The target is an IPExxxVDY family protein from Flavobacterium.

Target sequence: MCTLQILNRTNNGLLFFCQHSALYNLSFNNLTFNFDTTEFDRFRVYLNSIDSDYWEKEYENSIYEKKIPIPTLQNNFIILLNRYELEELKILVDFSHRARLLAPEEINYKMIYN

Starting binder sequence: NAAWPIGFQMSREEALEALRRLHARARRVEADEGLTAAELARLTLRLFLQGAWYKIFFQAQGSTPEAERLLDETKEIVERLERRLLRMLS

All structures and binding outcomes described here are computational predictions, not measurements.

The first mutant, L49T in the binder's second helix, is predicted to be beneficial relative to the starting design. L49 rests against target N76 and I78, and threonine keeps both contacts while adding F77. A shorter, branched side chain seems to fit this stretch more closely, and its hydroxyl may suit a partly polar surface. L49T is carried forward, and this mutant becomes the baseline.

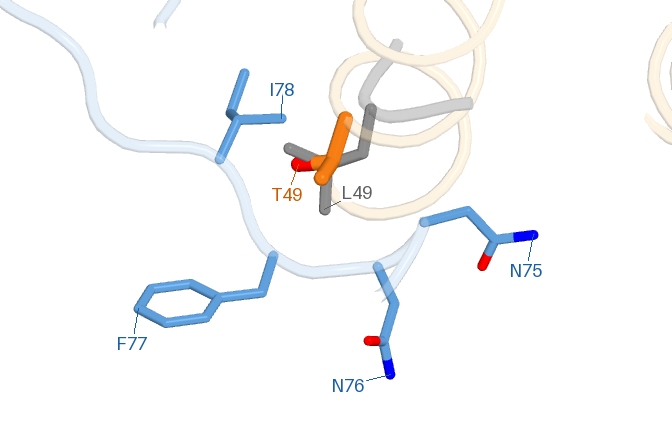
Binder L49T beside target N75, N76, F77 and I78, with the old side chain in gray, the new one in orange and target residues in blue. Only one of the repeated predictions is pictured each time, with dashes for its possible hydrogen bonds; the text counts only contacts that most of the models share.

F8V, in the binder's N-terminal loop, is predicted to be neutral. F8 has no stable partner on the target, and valine only grazes target L73. The loop's contacts shift: binder P5 gains target Y46 and binder I6 gains T72 and L73, while binder W4 loses R42, F43 and Y46. These gains and losses may cancel, and the baseline stands.

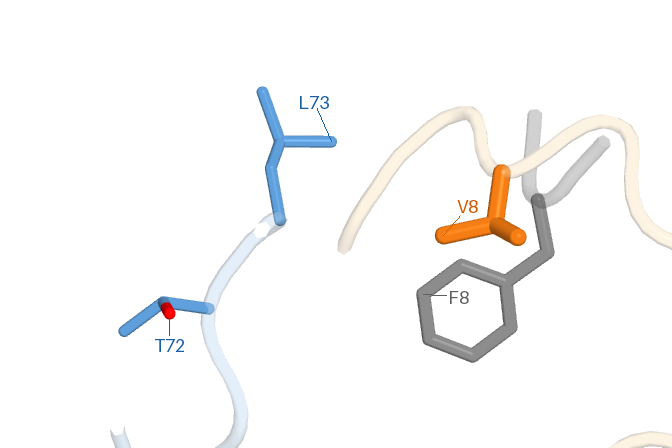
Binder F8V with target T72 and L73.

In the same loop, W4Q is also predicted to be neutral. The tryptophan lies against target R42, F43, Y46 and I70, of which glutamine keeps only R42. Binder P5 trades target T72 and L73 for Y46, binder A3 and I6 pick up V45 and T72 respectively, and binder Q59 loses target Y54. The loop's new contacts may make up for the missing ring. The baseline keeps W4.

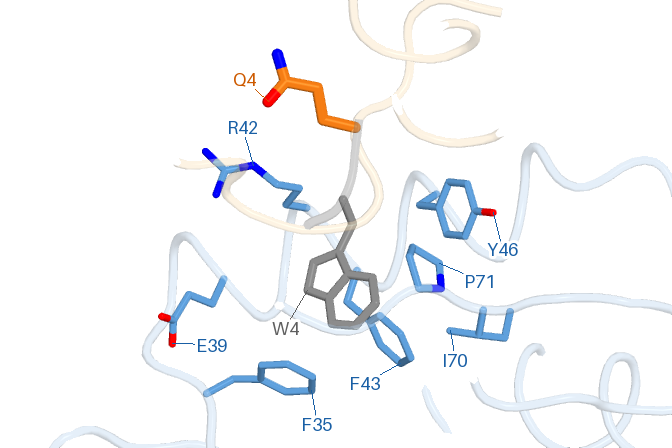
Binder W4Q with nearby target residues, including R42, F43, Y46 and I70.

F48V, in the second helix, is predicted to be deleterious. The phenylalanine packs against target Y59 and Y64, whereas valine hardly reaches Y64. Binder A52 also loses target Y59, and binder E82 loses a hydrogen bond to the backbone of target I63. A close approach of like charges, binder D72 and target E58, disappears too, but any relief is apparently outweighed by losing a ring that spans two tyrosines. F48 stays.

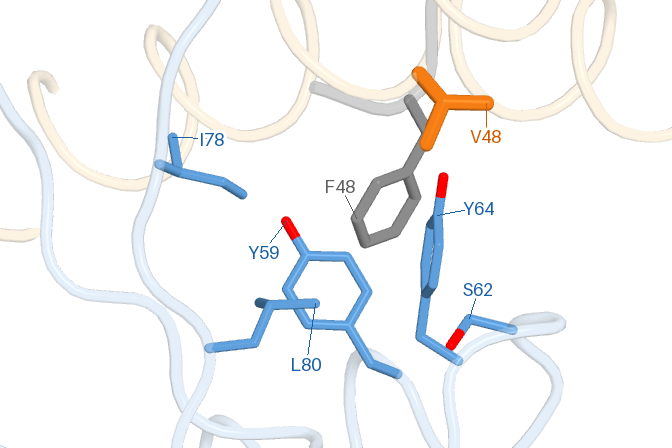
Binder F48V among target Y59, S62, Y64, I78 and L80.

The prediction for R42A, earlier in the binder's second helix, is beneficial. Neither arginine nor alanine makes a lasting contact with the target here, and the only change elsewhere is that binder Q59 stops packing against target Y54. The contacts do not explain the gain. R42A joins L49T in the baseline.

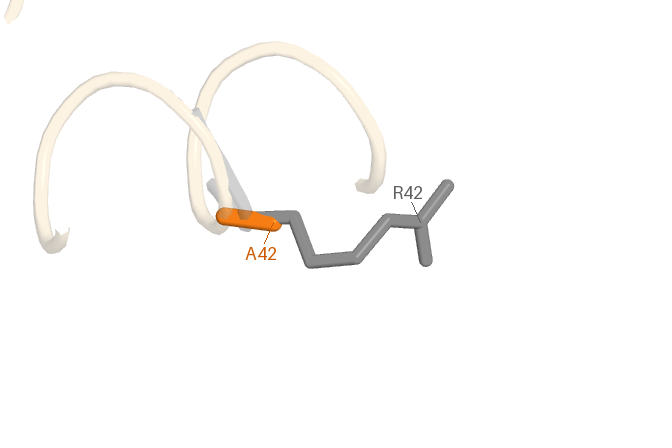
Binder R42A, with no target residue close enough to be drawn.

T49W is predicted to be strongly deleterious. Threonine sits against target N76, F77 and I78, but with tryptophan the binder cannot be placed reliably, so there are no new contacts to interpret. The indole is plausibly too bulky for a site where threonine already does better than leucine. The baseline retains T49.

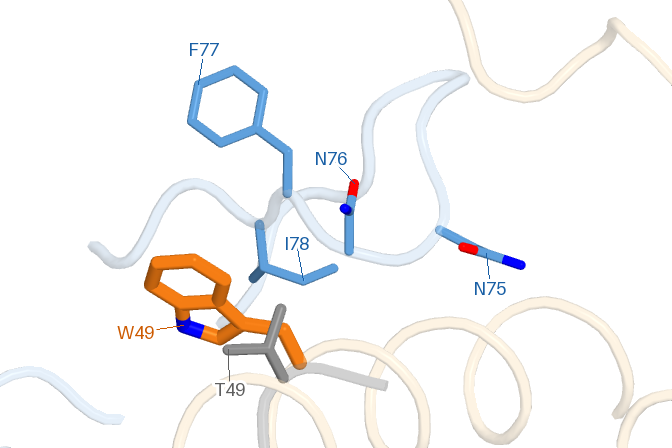
Binder T49W with target N75, N76, F77 and I78.

One helical turn away, L45S is predicted to be beneficial. Leucine packs against target Y64, and serine replaces that contact with a hydrogen bond to the same residue. Binder K75 gains packing against target Y59, while binder W53 loses target P71. Tyrosine offers polar as well as nonpolar contacts, and a small hydrogen-bonding partner may suit this loop residue better than a larger hydrophobic one. The baseline now carries L45S along with R42A and L49T.

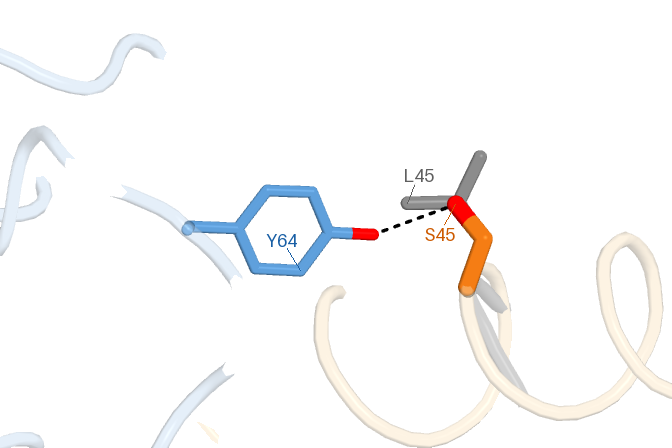
Binder L45S next to target Y64.

K55R, further along the second helix, is predicted to be neutral. Lysine hydrogen-bonds to target Y54 and lies against W55. Arginine packs against Y54, W55 and E58 and forms a salt bridge with E58, but gives up the hydrogen bond, and binder W4 loses target F35. This looks like an even exchange of polar interactions between two long, positive side chains, and K55 remains.

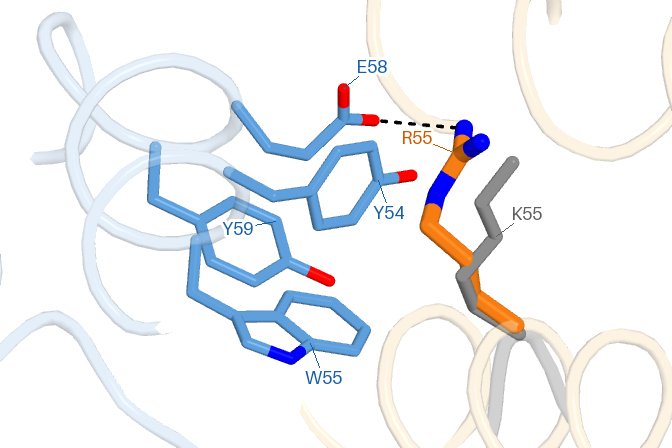
Binder K55R with target Y54, W55, E58 and Y59.

Back in the N-terminal loop, a neutral outcome is predicted for P5W. Proline nestles against target P71, T72 and L73, while tryptophan only brushes F43 and Y46, and neighboring binder W4 loses target F35 and F43. That so much packing can go without a clear cost suggests that this loop's exact arrangement matters little. The mutation is not kept.

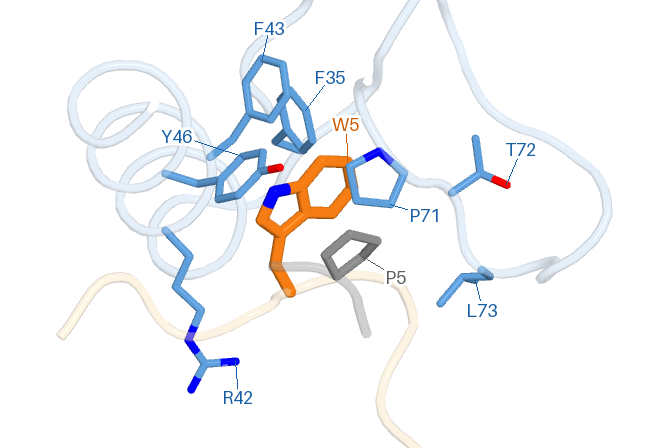
Binder P5W with surrounding target residues, including F43, Y46, P71, T72 and L73.

E82Q, in the third helix, is predicted to be neutral as well. Both side chains pack against target I63 and hydrogen-bond to its backbone, which suggests that the negative charge is dispensable. Glutamine drops the contact with target S62, and the hydrogen bond between binder S45 and target Y64 is lost, so that bond alone may not account for the benefit of L45S. The baseline is unchanged.

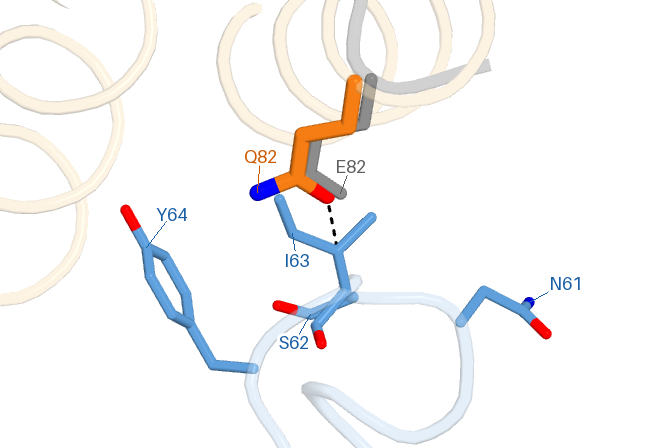
Binder E82Q beside target N61, S62, I63 and Y64.

Near the binder's N-terminus, A2Q is predicted to be neutral. Alanine makes only glancing contact with target V45, Y46 and S49, and glutamine only with Y46. The longer polar side chain finds no firm partner at this edge of the interface, and A2 stays.

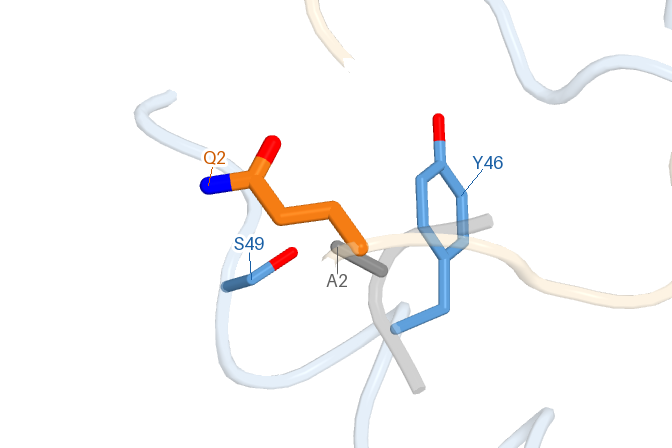
Binder A2Q with target Y46 and S49.

T49W, now made on the baseline containing S45, is again predicted to be strongly deleterious. The tryptophan leaves threonine's partners, target N76, F77 and I78, and lies against Y64 instead. Hydrogen bonds from binder Q50 to target N75 and from binder W53 to the Q74 backbone are lost, as is the packing of binder K75 against target Y59. A ring too large for the original site probably disturbs its neighbors, and the mutant is set aside.

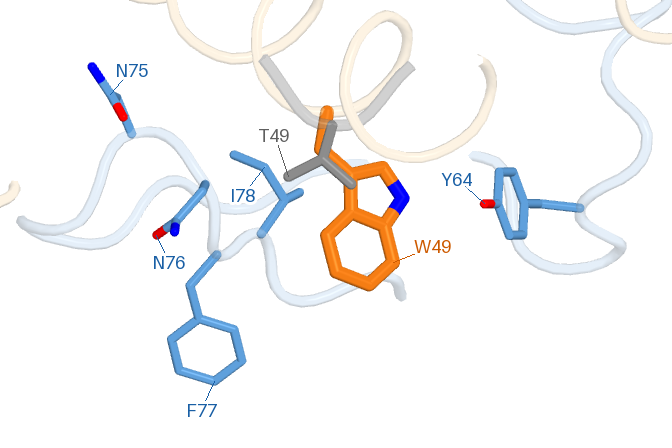
Binder T49W with target Y64 and N75 through I78.

For F48I, the predicted effect is strongly deleterious. In this baseline F48 touches target Y59, Y64, I78 and L80, while isoleucine reaches only I63 and Y64. Binder Q59 loses target W55, and binder K75 loses its hydrogen bond to the backbone of target E58, although binder D72 also no longer sits near that like charge. Hydrophobicity alone seems insufficient without the ring's reach and flat face, so F48 is retained.

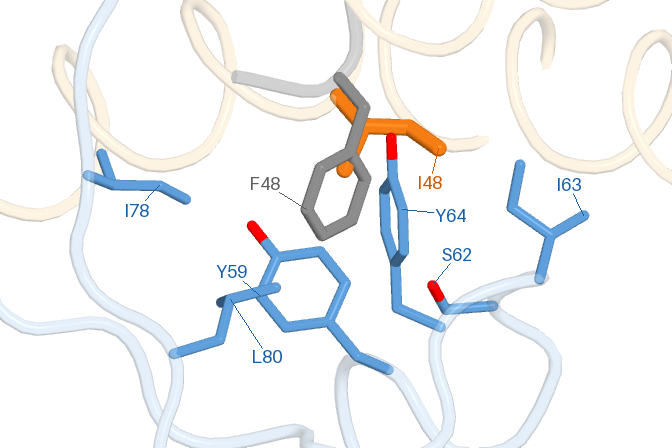
Binder F48I among target Y59, S62, I63, Y64, I78 and L80.

Repeated on the current baseline, F48V is predicted to be strongly deleterious, a larger penalty than before. Of the ring's four target partners, valine keeps only Y64, and binder A52 and K75 both lose target Y59. As with isoleucine, a short branched side chain appears unable to bridge the target's tyrosines and its strand residues I78 and L80. The baseline stands.

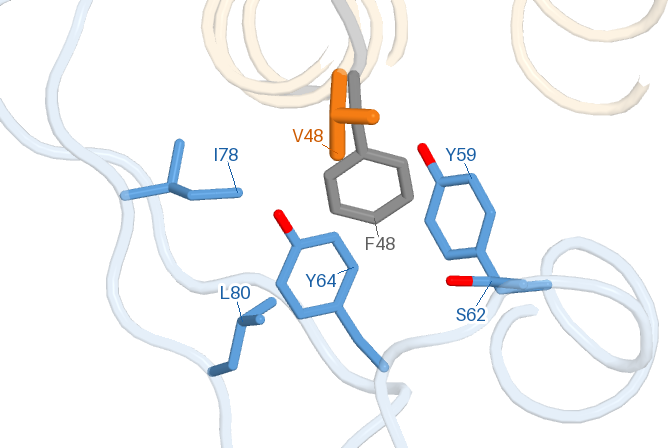
Binder F48V with target Y59, S62, Y64, I78 and L80.

W53I, in the second helix, is predicted to be deleterious. Tryptophan hydrogen-bonds to the backbone of target T72 and Q74 and packs against Q74, N75 and I78. Isoleucine, whose side chain cannot form hydrogen bonds, keeps only N75. Binder Q50 and Y54 both lose hydrogen bonds to target N75, while target P71 passes from binder I6 to W4 and binder Q59 gains packing against target Y54. The indole probably helps secure this target loop through both its breadth and its NH group, and W53 stays.

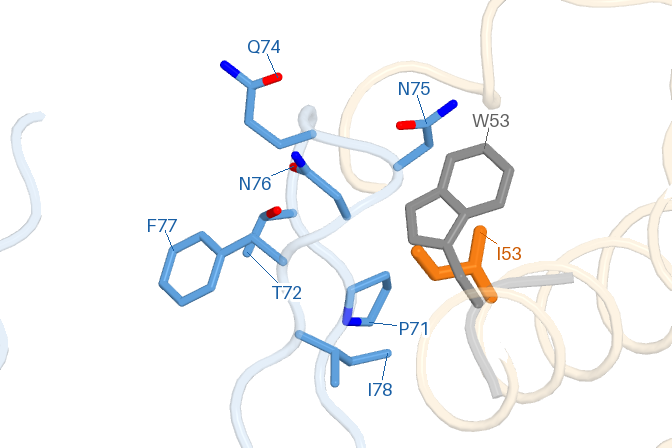
Binder W53I with target P71, T72 and Q74 through I78.

A deleterious effect is also predicted for T49Q. Glutamine holds on to target N76 but loses F77 and I78. Polarity alone therefore seems not to explain threonine's advantage, which more likely comes from its compact shape and methyl group. The mutation is dropped.

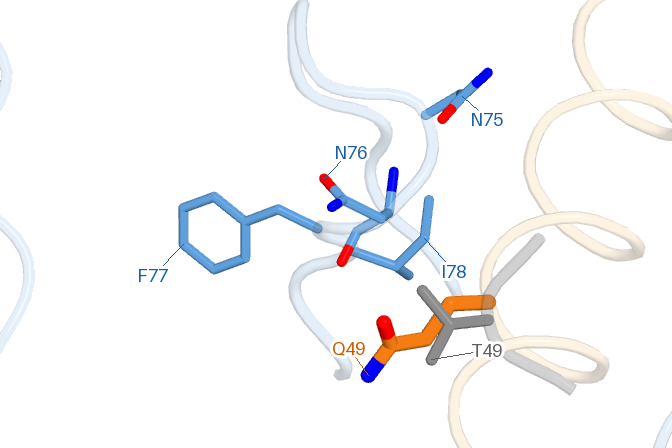
Binder T49Q beside target N75, N76, F77 and I78.

F8Y, in the N-terminal loop, is predicted to be neutral. Neither ring makes a persistent contact with the target, so the added hydroxyl appears to have nothing to engage. The baseline keeps F8.

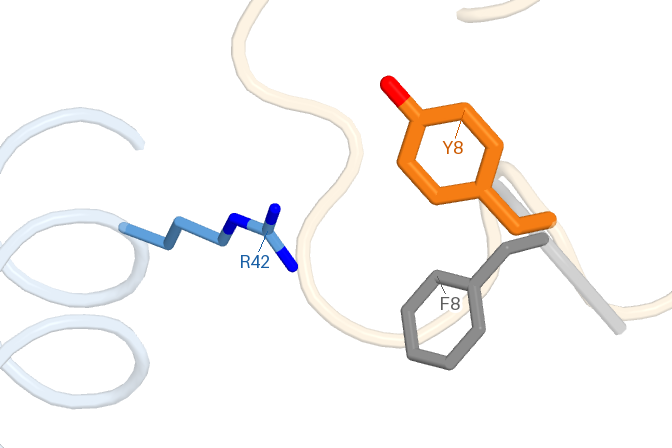
Binder F8Y with target R42.

The prediction for A2M is likewise neutral. Alanine's faint contacts with target V45, Y46 and S49 disappear, and methionine establishes no stable ones of its own. Like the glutamine mutant, this suggests that the position contributes little, and A2 remains.

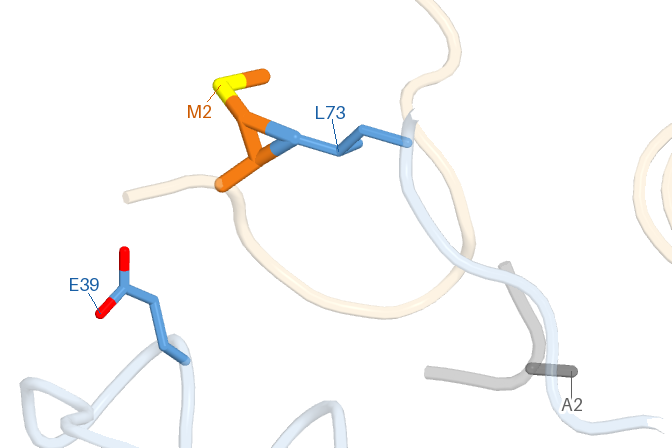
Binder A2M with target E39 and L73, with the old binder laid onto the new pose.

T49H is predicted to be strongly deleterious. Histidine still touches target N76 and I78 but loses F77. Binder W53 loses both its packing against target Q74 and its hydrogen bond to that backbone, and binder I6 loses target P71. As with tryptophan, a rigid ring here seems to unsettle W53 one turn away, which may be why both cost more than flexible glutamine. T49 is retained.

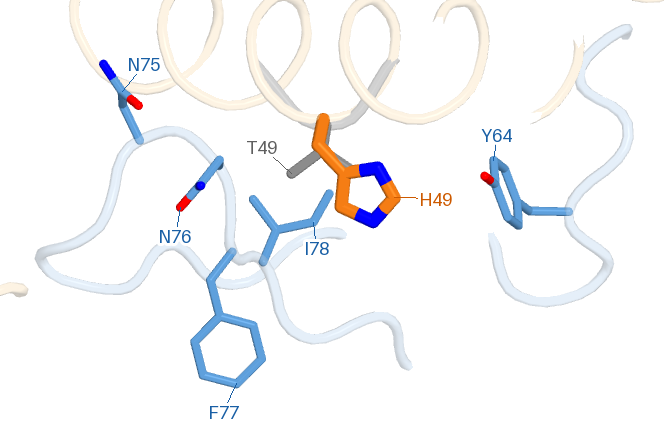
Binder T49H with target Y64 and N75 through I78.

The best design overall carries R42A, L45S and L49T. Together these mutations are predicted to be strongly beneficial relative to the start, and the interface is modelled with confidence.

Final binder sequence: NAAWPIGFQMSREEALEALRRLHARARRVEADEGLTAAELAALTSRLFTQGAWYKIFFQAQGSTPEAERLLDETKEIVERLERRLLRMLS

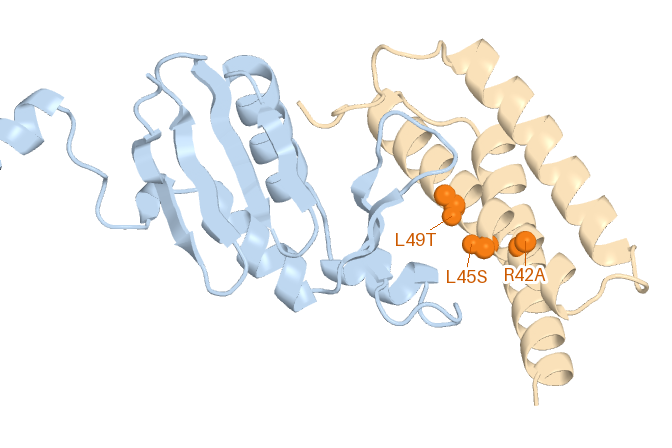
The whole final complex, with the target in pale blue, the binder in pale orange and the side chains that differ from the start as orange spheres.

The predictions favor a binder anchored by positions 48, 49 and 53 of its second helix. Position 48 does best with phenylalanine, whose ring reaches target Y59, Y64, I78 and L80. Position 49 calls for a compact side chain, with threonine fitting against target N76, F77 and I78. Position 53 favors tryptophan, which both packs against the target and hydrogen-bonds to its T72 and Q74 backbone. Serine is preferred to leucine at binder position 45, beside target Y64, and alanine to arginine at binder position 42, for reasons the contacts do not reveal.

Around that core, the modelled interface has hydrogen bonds from binder Q50 and Y54 to target N75, packing of binder I56 against target W55, P69 and P71, and a salt bridge from binder K75 to target E58, though no mutant tests these positions directly. Binder position 55 accepts lysine or arginine, position 82 accepts glutamate or glutamine, and the substitutions tried at loop positions 2, 4, 5 and 8 make little predicted difference. The changes to avoid, according to the predictions, are short branched side chains in place of the rings at 48 and 53, and larger side chains at 49, above all aromatic ones.